Reading the interface between a minibinder and a bacterial PIN domain protein

The binder covers a surface of short helices and loops on its target, a bacterial PIN domain-containing protein. Hydrophobic side chains lie there alongside glutamates and exposed backbone. The binder itself has 69 residues and four helices.

Target sequence: MKLLLDTHILIWLIAGSEKLNKTARYAIEDENNSLYFSIASLWEITIKISLGKLELGMSLEQIMTNFILPSGLRILPIHISHLSVLEDLPFHHRDPFDRMLVSQAISESLTLISEDEVFGEYAVKTLW

Starting binder: QFSLRAMLRFQREQPERYERLKAKARRLLRKYSGGPDMAAFAAFFAYLEGIEAEELTEEHAERFHRLLQ

The predicted pose of the binder on its target:
């Protein structure tokens, strides 16, 4: 499967948090699955760090060098095709970062790993 | 070198060892800004080096903190 991590899942992995449930842990551990996160999630994390609302014990550069690059997580950039899906996306969320994740998951046929039940209201596969 | 899958596997397969290492590392890392938040990585690094919680020292914690800088 091609898995897209939502921002909270990415944060929990970086922090080594035990908040991941068994289903998500097994899916991420499975070497047959490809792991992605959006550049939009990294942007959201950067905003939260800048505002003092998130502390990870690492700078953004350290997160990239020490965690992301060696982890095998792939960064999904934002393409025009993702924005075309976003343009017509229903407003089940107000959060622009979550709306971008849904649009990218639909456009790239990714399964979204997220605890947020609202994602189930879109035409996107979810896993939790 | 860090491996996400190896760390998750360690946490699942040896939860008591992981929790003991993490608790000790969290205590040793309190003097660093954000240090306690890195305790899971420090526990994994200690595991890779074959270090048990009772063997984990301030010198190990300092070295692990530097690796994450």
């Amino acid at each position: 499967m091609k898995l897209l991590l939502d921002t909270h899942i990415l944060i929990w992995l970086i922090a080594g948090s035990e908040k991941l449930n068994k289903t998500a842990r097994y899916a991420i551990e499975d070497e047959n699955n490809s792991l992605y996160f959006s550049i939009a999630s990294l942007w959201e994390i950067t905003i939260k760090i800048s505002l003092g609302k998130l502390e990870l014990g690492m700078s953004l550069e350290q997160i990239m060098t020490n965690f992301i690059l060696p982890s095998g997580l792939r960064i999904l950039p934002i393409h025009i095709s993702h924005l075309s899906v976003l343009e017509d996306l229903p407003f089940h969320h107000r959060d622009p970062f979550d709306r971008m994740l849904v649009s990218q998951a639909i456009s790239e046929s990714l399964t979204l790993i997220s605890e947020d039940e609202v994602f189930g209201e879109y035409a996107v596969k979810t896993l939790w | 070198q860090f491996s996400l899958r190896a760390m998750l596997r360690f946490q699942r397969e040896q939860p008591e060892r992981y929790e003991r290492l993490k608790a000790k590392a969290r205590r040793l890392l309190r003097k660093y800004s954000g240090g306690p938040d890195m305790a899971a990585f420090a526990a994994f690094f200690a595991y890779l080096e074959g270090i048990e919680a009772e063997e984990l020292t301030e010198e190990h914690a300092e070295r692990f903190h530097r690796l994450l800088q």

Every structure here is a prediction, and every outcome is inferred from those predictions without measurement. Each step applies one or two swaps to the incumbent, the best design so far, and is judged against it. Swapped residues always belong to the binder.

Step 1. Arg12Lys changes a helix 1 residue that lies against target Tyr26 and forms a salt bridge with Glu29. Leu68Lys changes a helix 4 residue whose backbone hydrogen-bonds to target Asn66. The modelled interface deteriorates, and the binder cannot be placed reliably. Lysine may be a poor substitute for arginine's broad, flat tip, but either swap could be responsible.

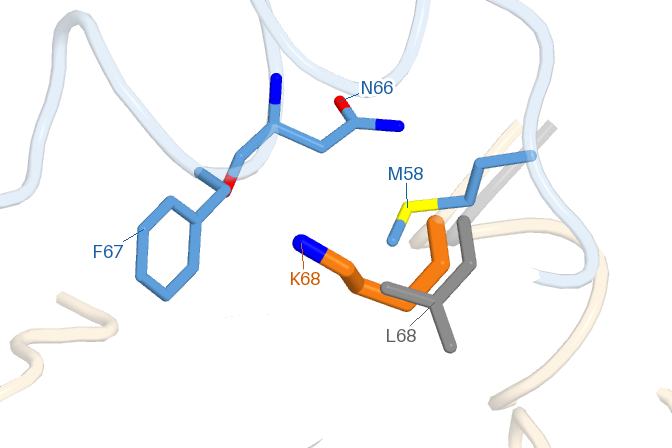
Leu68Lys near target Met58, Asn66 and Phe67, with the old side chain gray, the new one orange and target residues blue. In every panel, a dashed line is a polar contact in that particular model; the discussion ignores those that don't recur across predictions.

Step 2. Phe41Gln replaces a helix 3 ring that rests on target Ile14, Met58 and Phe67. Here the modelled interface deteriorates, leaving no dependable pose. In the starting design, the ring's hydrophobic contacts may be needed to seat this helix.

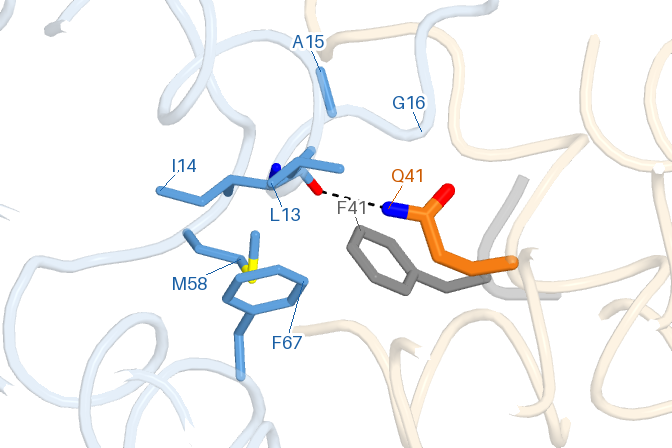
Phe41Gln near target Ile14, Met58 and Phe67.

Step 3. Asp37Ala comes with Leu68Gln. Asp37, in helix 3, only grazes target Ala15, Leu56 and Gly57, while Leu68 has its backbone bond to Asn66. The modelled interface improves greatly, and both swaps are carried forward. Ala37 nestles against target Ile14, Leu56 and Met58 and makes a backbone-to-backbone hydrogen bond with Leu56. Gln68 bonds to target Gln62 and Asn66, and binder Lys22 reaches the backbone of target Ala15 and Gly16. Removing a charge from a hydrophobic patch plausibly lets the helix settle, although neither swap is tested alone.

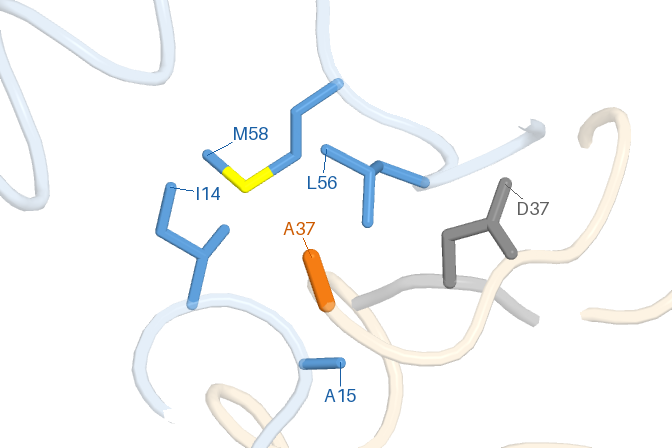
Asp37Ala near target Ile14, Ala15, Leu56 and Met58.

Step 4. Leu4Asp alters a helix 1 residue in contact with target Phe67 and Ser71. The modelled interface deteriorates sharply. No trustworthy pose emerges, probably because burying a carboxylate beside an aromatic ring strips away its water with little in return.

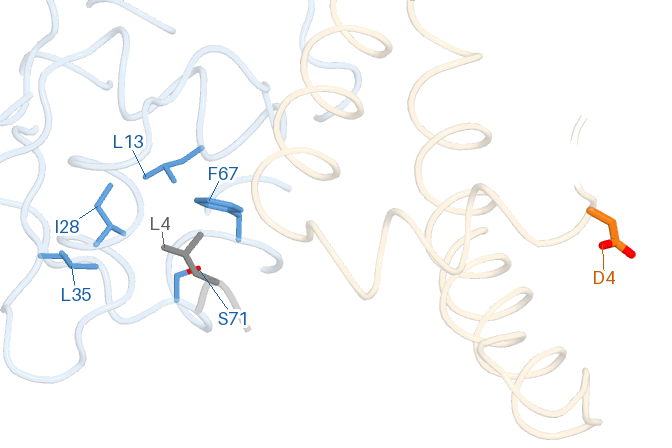
Leu4Asp near target Leu13, Phe67 and Ser71.

Step 5. Leu4Gln changes the same leucine, and Ala37Ile changes the alanine lying against target Ile14, Leu56 and Met58. With this pair the modelled interface deteriorates severely, and the binder's placement is uncertain. Glutamine may be too polar for the first site, or branched isoleucine too bulky for the second.

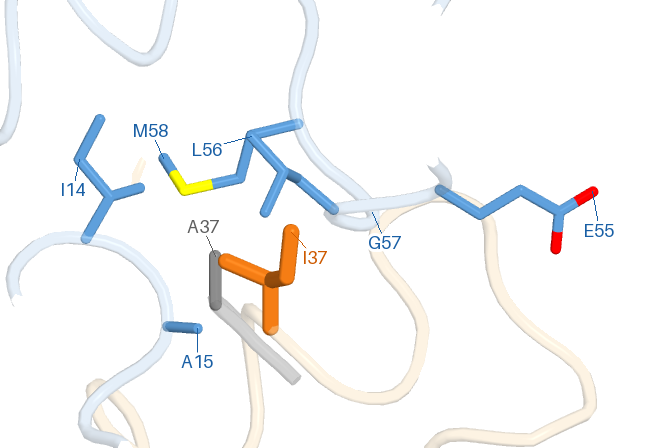
Ala37Ile near target Ile14, Leu56 and Met58.

Step 6. Phe2Met and Ser33Asn both fall in loops, where Phe2 leans on target Phe67 and Ser33 brushes Gly57. A large deterioration of the modelled interface follows. Both new residues keep those partners, though binder Gln69 loses its hydrogen bond to target Gln62. The contacts do little to explain so large an effect.

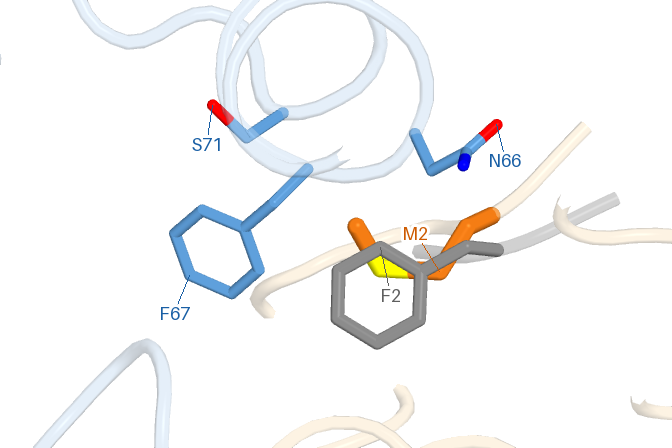
Phe2Met near target Asn66, Phe67 and Ser71.

Step 7. Arg5Asn and Leu8Tyr share a face of helix 1. Arg5 hydrogen-bonds to the backbone of target Glu29, Asp30 and Asn33, and Leu8 sits among target Leu13, Ile28 and Glu29. The modelled interface deteriorates greatly, with no reliable pose. Asparagine probably lacks the reach for those bonds, and tyrosine may crowd the leucine's site.

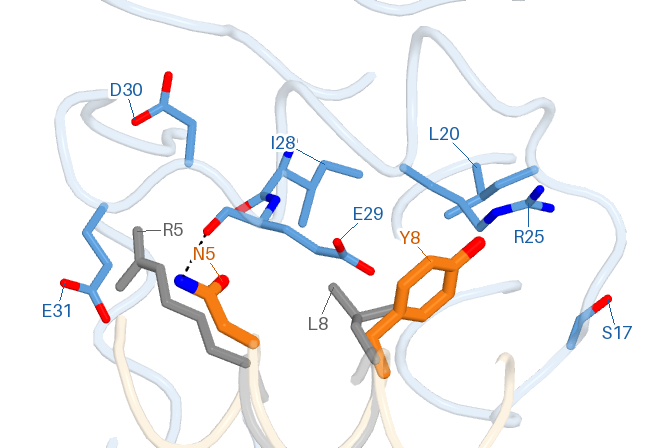
Arg5Asn and Leu8Tyr near target Ile28, Glu29, Asp30 and Glu31.

Step 8. Pro36Met replaces a helix 3 proline that rests against target Ala15 and Leu56. The modelled interface deteriorates. Methionine only skims these residues and Glu55, which suggests that a compact ring fits here better than a longer side chain.

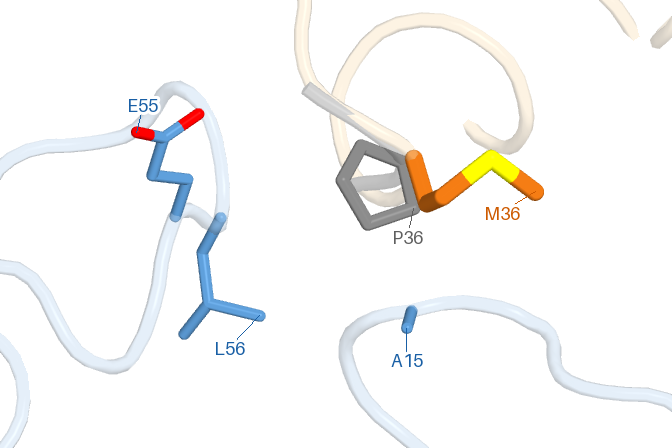
Pro36Met near target Ala15, Glu55 and Leu56.

Step 9. Arg5Gly is paired with Gln68Asn. Arg5 bonds to the target backbone around Glu29, and Gln68 to target Gln62 and Asn66. Together they make the modelled interface deteriorate steeply. Gly5 scarcely meets Glu29, while Asn68 keeps Asn66 but loses Gln62. The missing arginine bonds seem the likelier cause, though the pairing leaves this open.

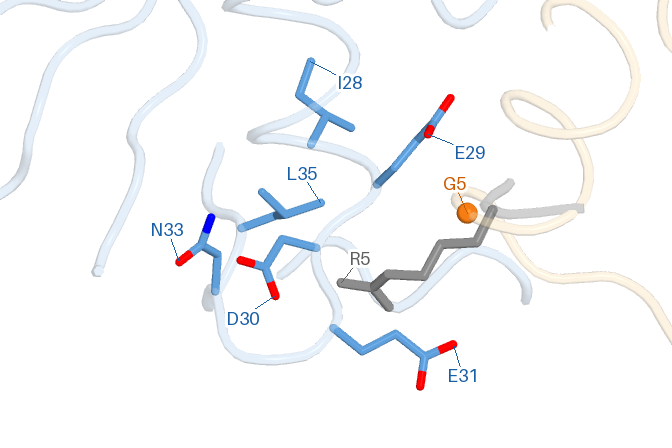
Arg5Gly near target Glu29, Asp30, Glu31 and Asn33.

Step 10. Phe2Asp exchanges the ring beside target Phe67 for a short acid. The modelled interface deteriorates badly, and no clear pose remains. A carboxylate presumably cannot replace the nonpolar contact between two rings.

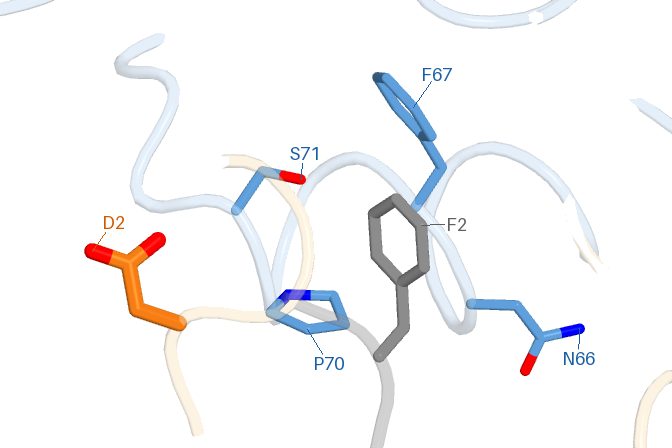
Phe2Asp near target Phe67, Pro70 and Ser71.

Step 11. Phe2Val puts a smaller hydrophobic residue at that same contact with target Phe67. Again the modelled interface deteriorates by a wide margin. Valine hardly reaches target Asn66, Phe67 and Ser71, and binder Gln69 loses its bond to Gln62. Taken with the methionine and aspartate variants, this suggests that position 2 depends on aromatic shape as well as hydrophobicity.

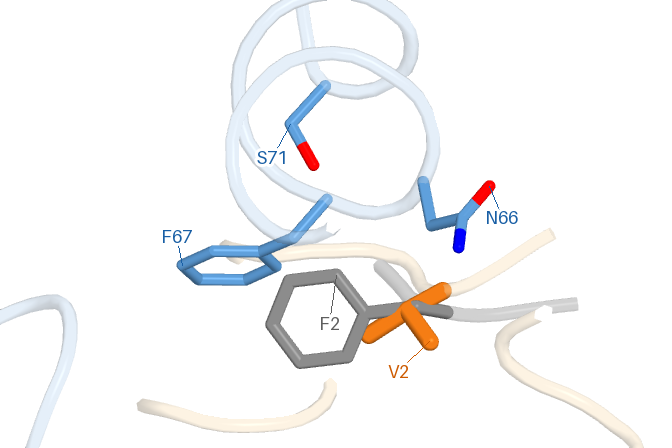
Phe2Val near target Asn66, Phe67 and Ser71.

Step 12. Pro36Trp replaces the proline on target Ala15 and Leu56, and Gln69Leu replaces the terminal residue bonded to target Gln62. The modelled interface deteriorates heavily. Trp36 keeps Ala15 and bonds to the backbone of target Glu55, but binder Ala37 loses its Ile14 contact and its Leu56 bond. Leu69 makes only glancing contact. The bulky indole may displace helix 3, and the lost Gln62 bond may add to the cost.

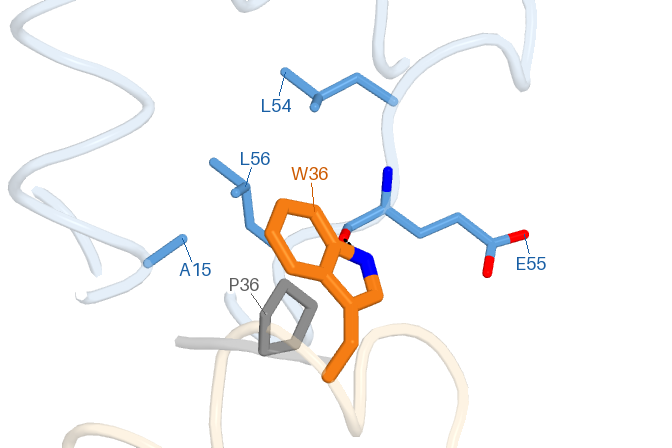
Pro36Trp near target Ala15, Glu55 and Leu56.

Step 13. Pro36Leu revisits that proline, while Gln68Tyr replaces the partner of target Gln62 and Asn66. The deterioration of the modelled interface is large. Leu36 sits loosely by target Ala15, Glu55 and Leu56. Tyr68 meets target Met58 but retains only the backbone bond to Asn66. Looser packing and lost hydrogen bonds could both contribute.

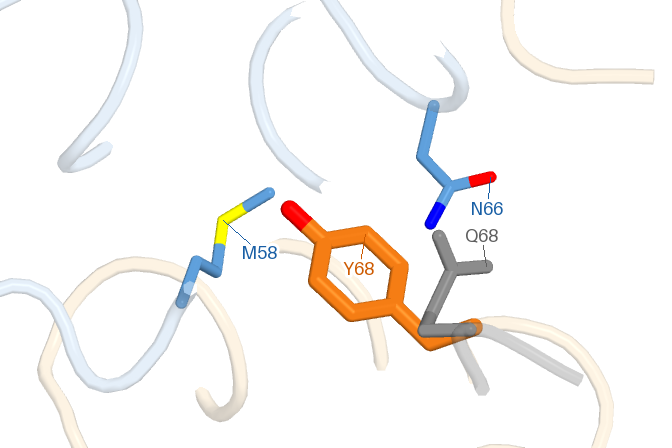
Gln68Tyr near target Met58 and Asn66.

Step 14. Ser33Asp and Gln69His alter the loop residues that respectively brush target Gly57 and bond to Gln62. The modelled interface deteriorates. Histidine preserves the bond, whereas Asp33 lands near target Glu55, so repulsion between acids is the more likely explanation.

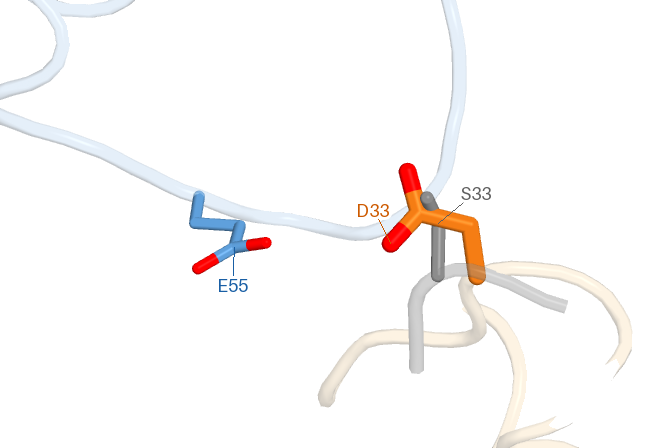
Ser33Asp near target Glu55.

Step 15. Leu8Lys changes the residue among target Leu13, Ile28 and Glu29, and Gln69Thr changes the partner of target Gln62. The modelled interface deteriorates drastically, without a credible pose. Although lysine could in principle pair with Glu29, its charge probably suits the hydrophobic neighbours poorly. Threonine's share is unknown.

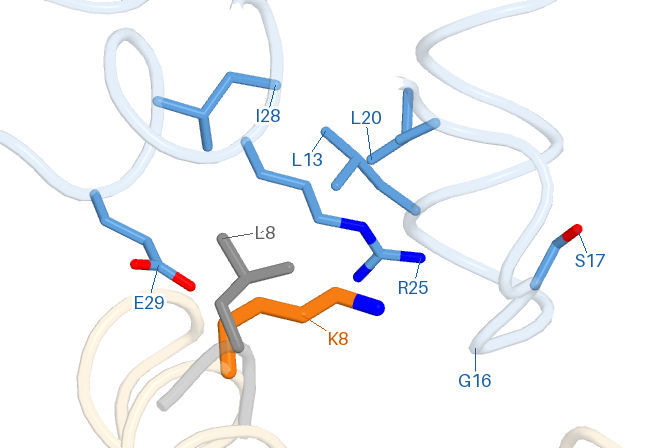
Leu8Lys near target Leu13, Ile28 and Glu29.

Step 16. Glu19Arg reverses the charge of a helix 2 residue lying close to target Glu18. The modelled interface improves, and this variant becomes the incumbent. Arg19 lies along Glu18 and forms a salt bridge with it, so attraction has probably replaced repulsion. Binder Tyr18 also gains contact with that glutamate, and binder Gln11 bonds to the backbone of target Gly16.

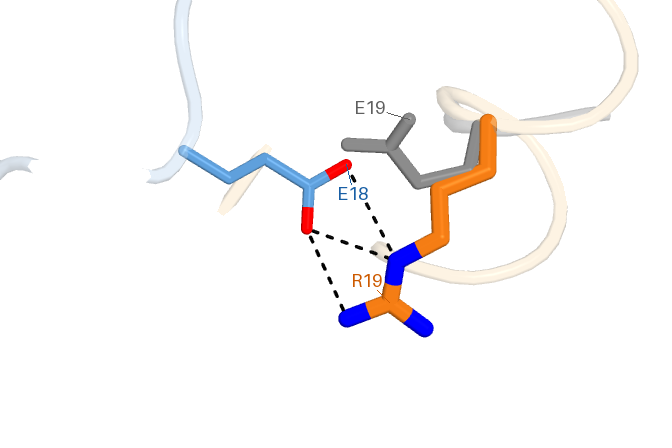
Glu19Arg near target Glu18.

Step 17. Tyr18Phe changes a helix 2 residue that bonds to the backbone of target Gly16 and touches Glu18. Pro36Tyr changes the proline on target Ala15 and Leu56. The modelled interface deteriorates greatly. Phe18, lacking a hydroxyl, loses the bond, Tyr36 merely grazes Ala15, and binder Ala37 loses its Leu56 bond and Met58 contact. Either swap could account for the result.

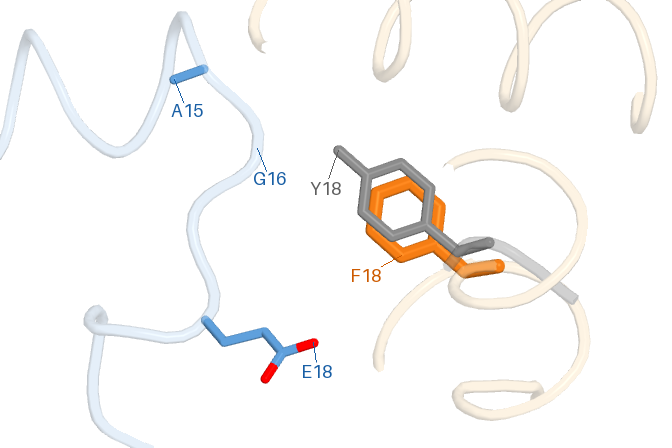
Tyr18Phe near target Ala15, Gly16 and Glu18.

Step 18. Phe41Gln is combined with Gln68Leu. In this incumbent, Phe41 rests on target Met58 and Asn66, while Gln68 touches target Gln62 and bonds to Asn66. The modelled interface improves, and both swaps are kept. Gln41 hydrogen-bonds to the Asn66 backbone, and Leu68 covers Met58 and Asn66 while retaining its own backbone bond. The step 2 variant has these same two residues but lacks Ala37 and Arg19. With those present, helix 3 may be held well enough to trade a ring for a hydrogen bond.

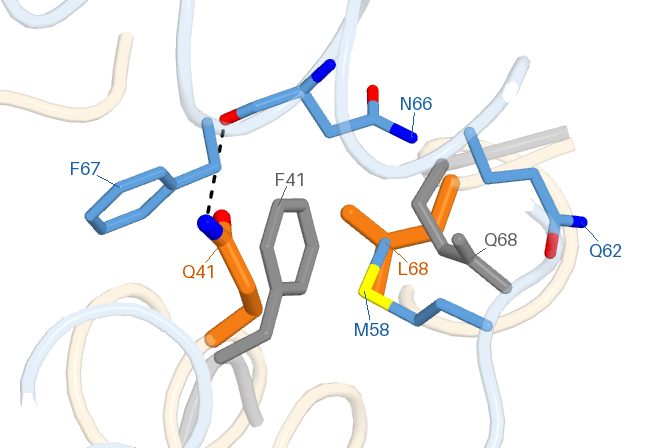
Gln68Leu and Phe41Gln near target Met58, Gln62, Asn66 and Phe67.

Step 19. Gln41Tyr replaces the glutamine bonded to target Asn66, and Tyr47Glu alters a helix 3 residue with no consistent target contact. The modelled interface deteriorates, so the incumbent stays. Tyr41 lies on target Met58 and Phe67 without the Asn66 bond, and Glu47 finds no steady partner either. The lost bond may matter, as may an effect of Glu47 on the binder's own fold.

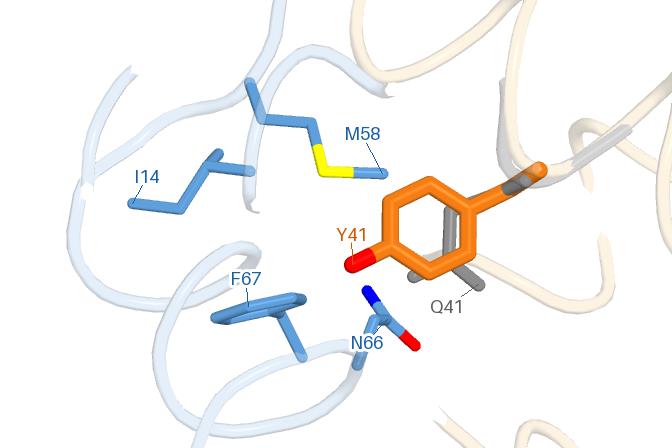
Gln41Tyr near target Met58, Asn66 and Phe67.

The best design overall is the one from step 18, which the predictions rank far above the start. It carries Glu19Arg, Asp37Ala and Phe41Gln, with position 68 back at leucine.

Final binder: QFSLRAMLRFQREQPERYRRLKAKARRLLRKYSGGPAMAAQAAFFAYLEGIEAEELTEEHAERFHRLLQ

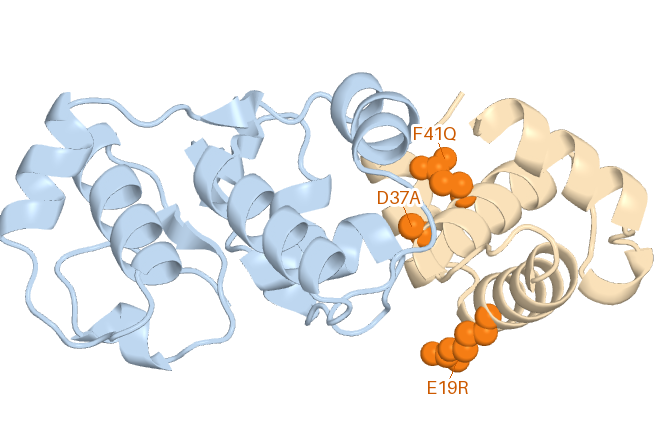
The final complex, with the target pale blue, the binder pale orange and side chains that differ from the start as orange spheres.

Against this target, the predictions favor a hydrophobic anchor near the binder's N terminus: an aromatic Phe2 on target Phe67 and Pro70, Leu4 on Leu13 and Phe67, and Leu8 on Leu13 and Ile28. Around it they favor polar side chains with reach. Binder Arg5 bonds to the target backbone around Glu29, Arg12 pairs with target Glu29, Tyr18 bonds to target Gly16, and Arg19 pairs with target Glu18.

In helix 3, the models prefer compact Pro36 and Ala37 against the target patch around Ala15 and Leu56. Binder Gln41 and Leu68 suit target Asn66 and Met58, but the pair fares well only in the design that also has Ala37 and Arg19. The predictions argue against charged or polar residues in the hydrophobic anchor, a short side chain at binder position 5, bulk at 36 or 37, and acids facing target Glu18 or Glu55.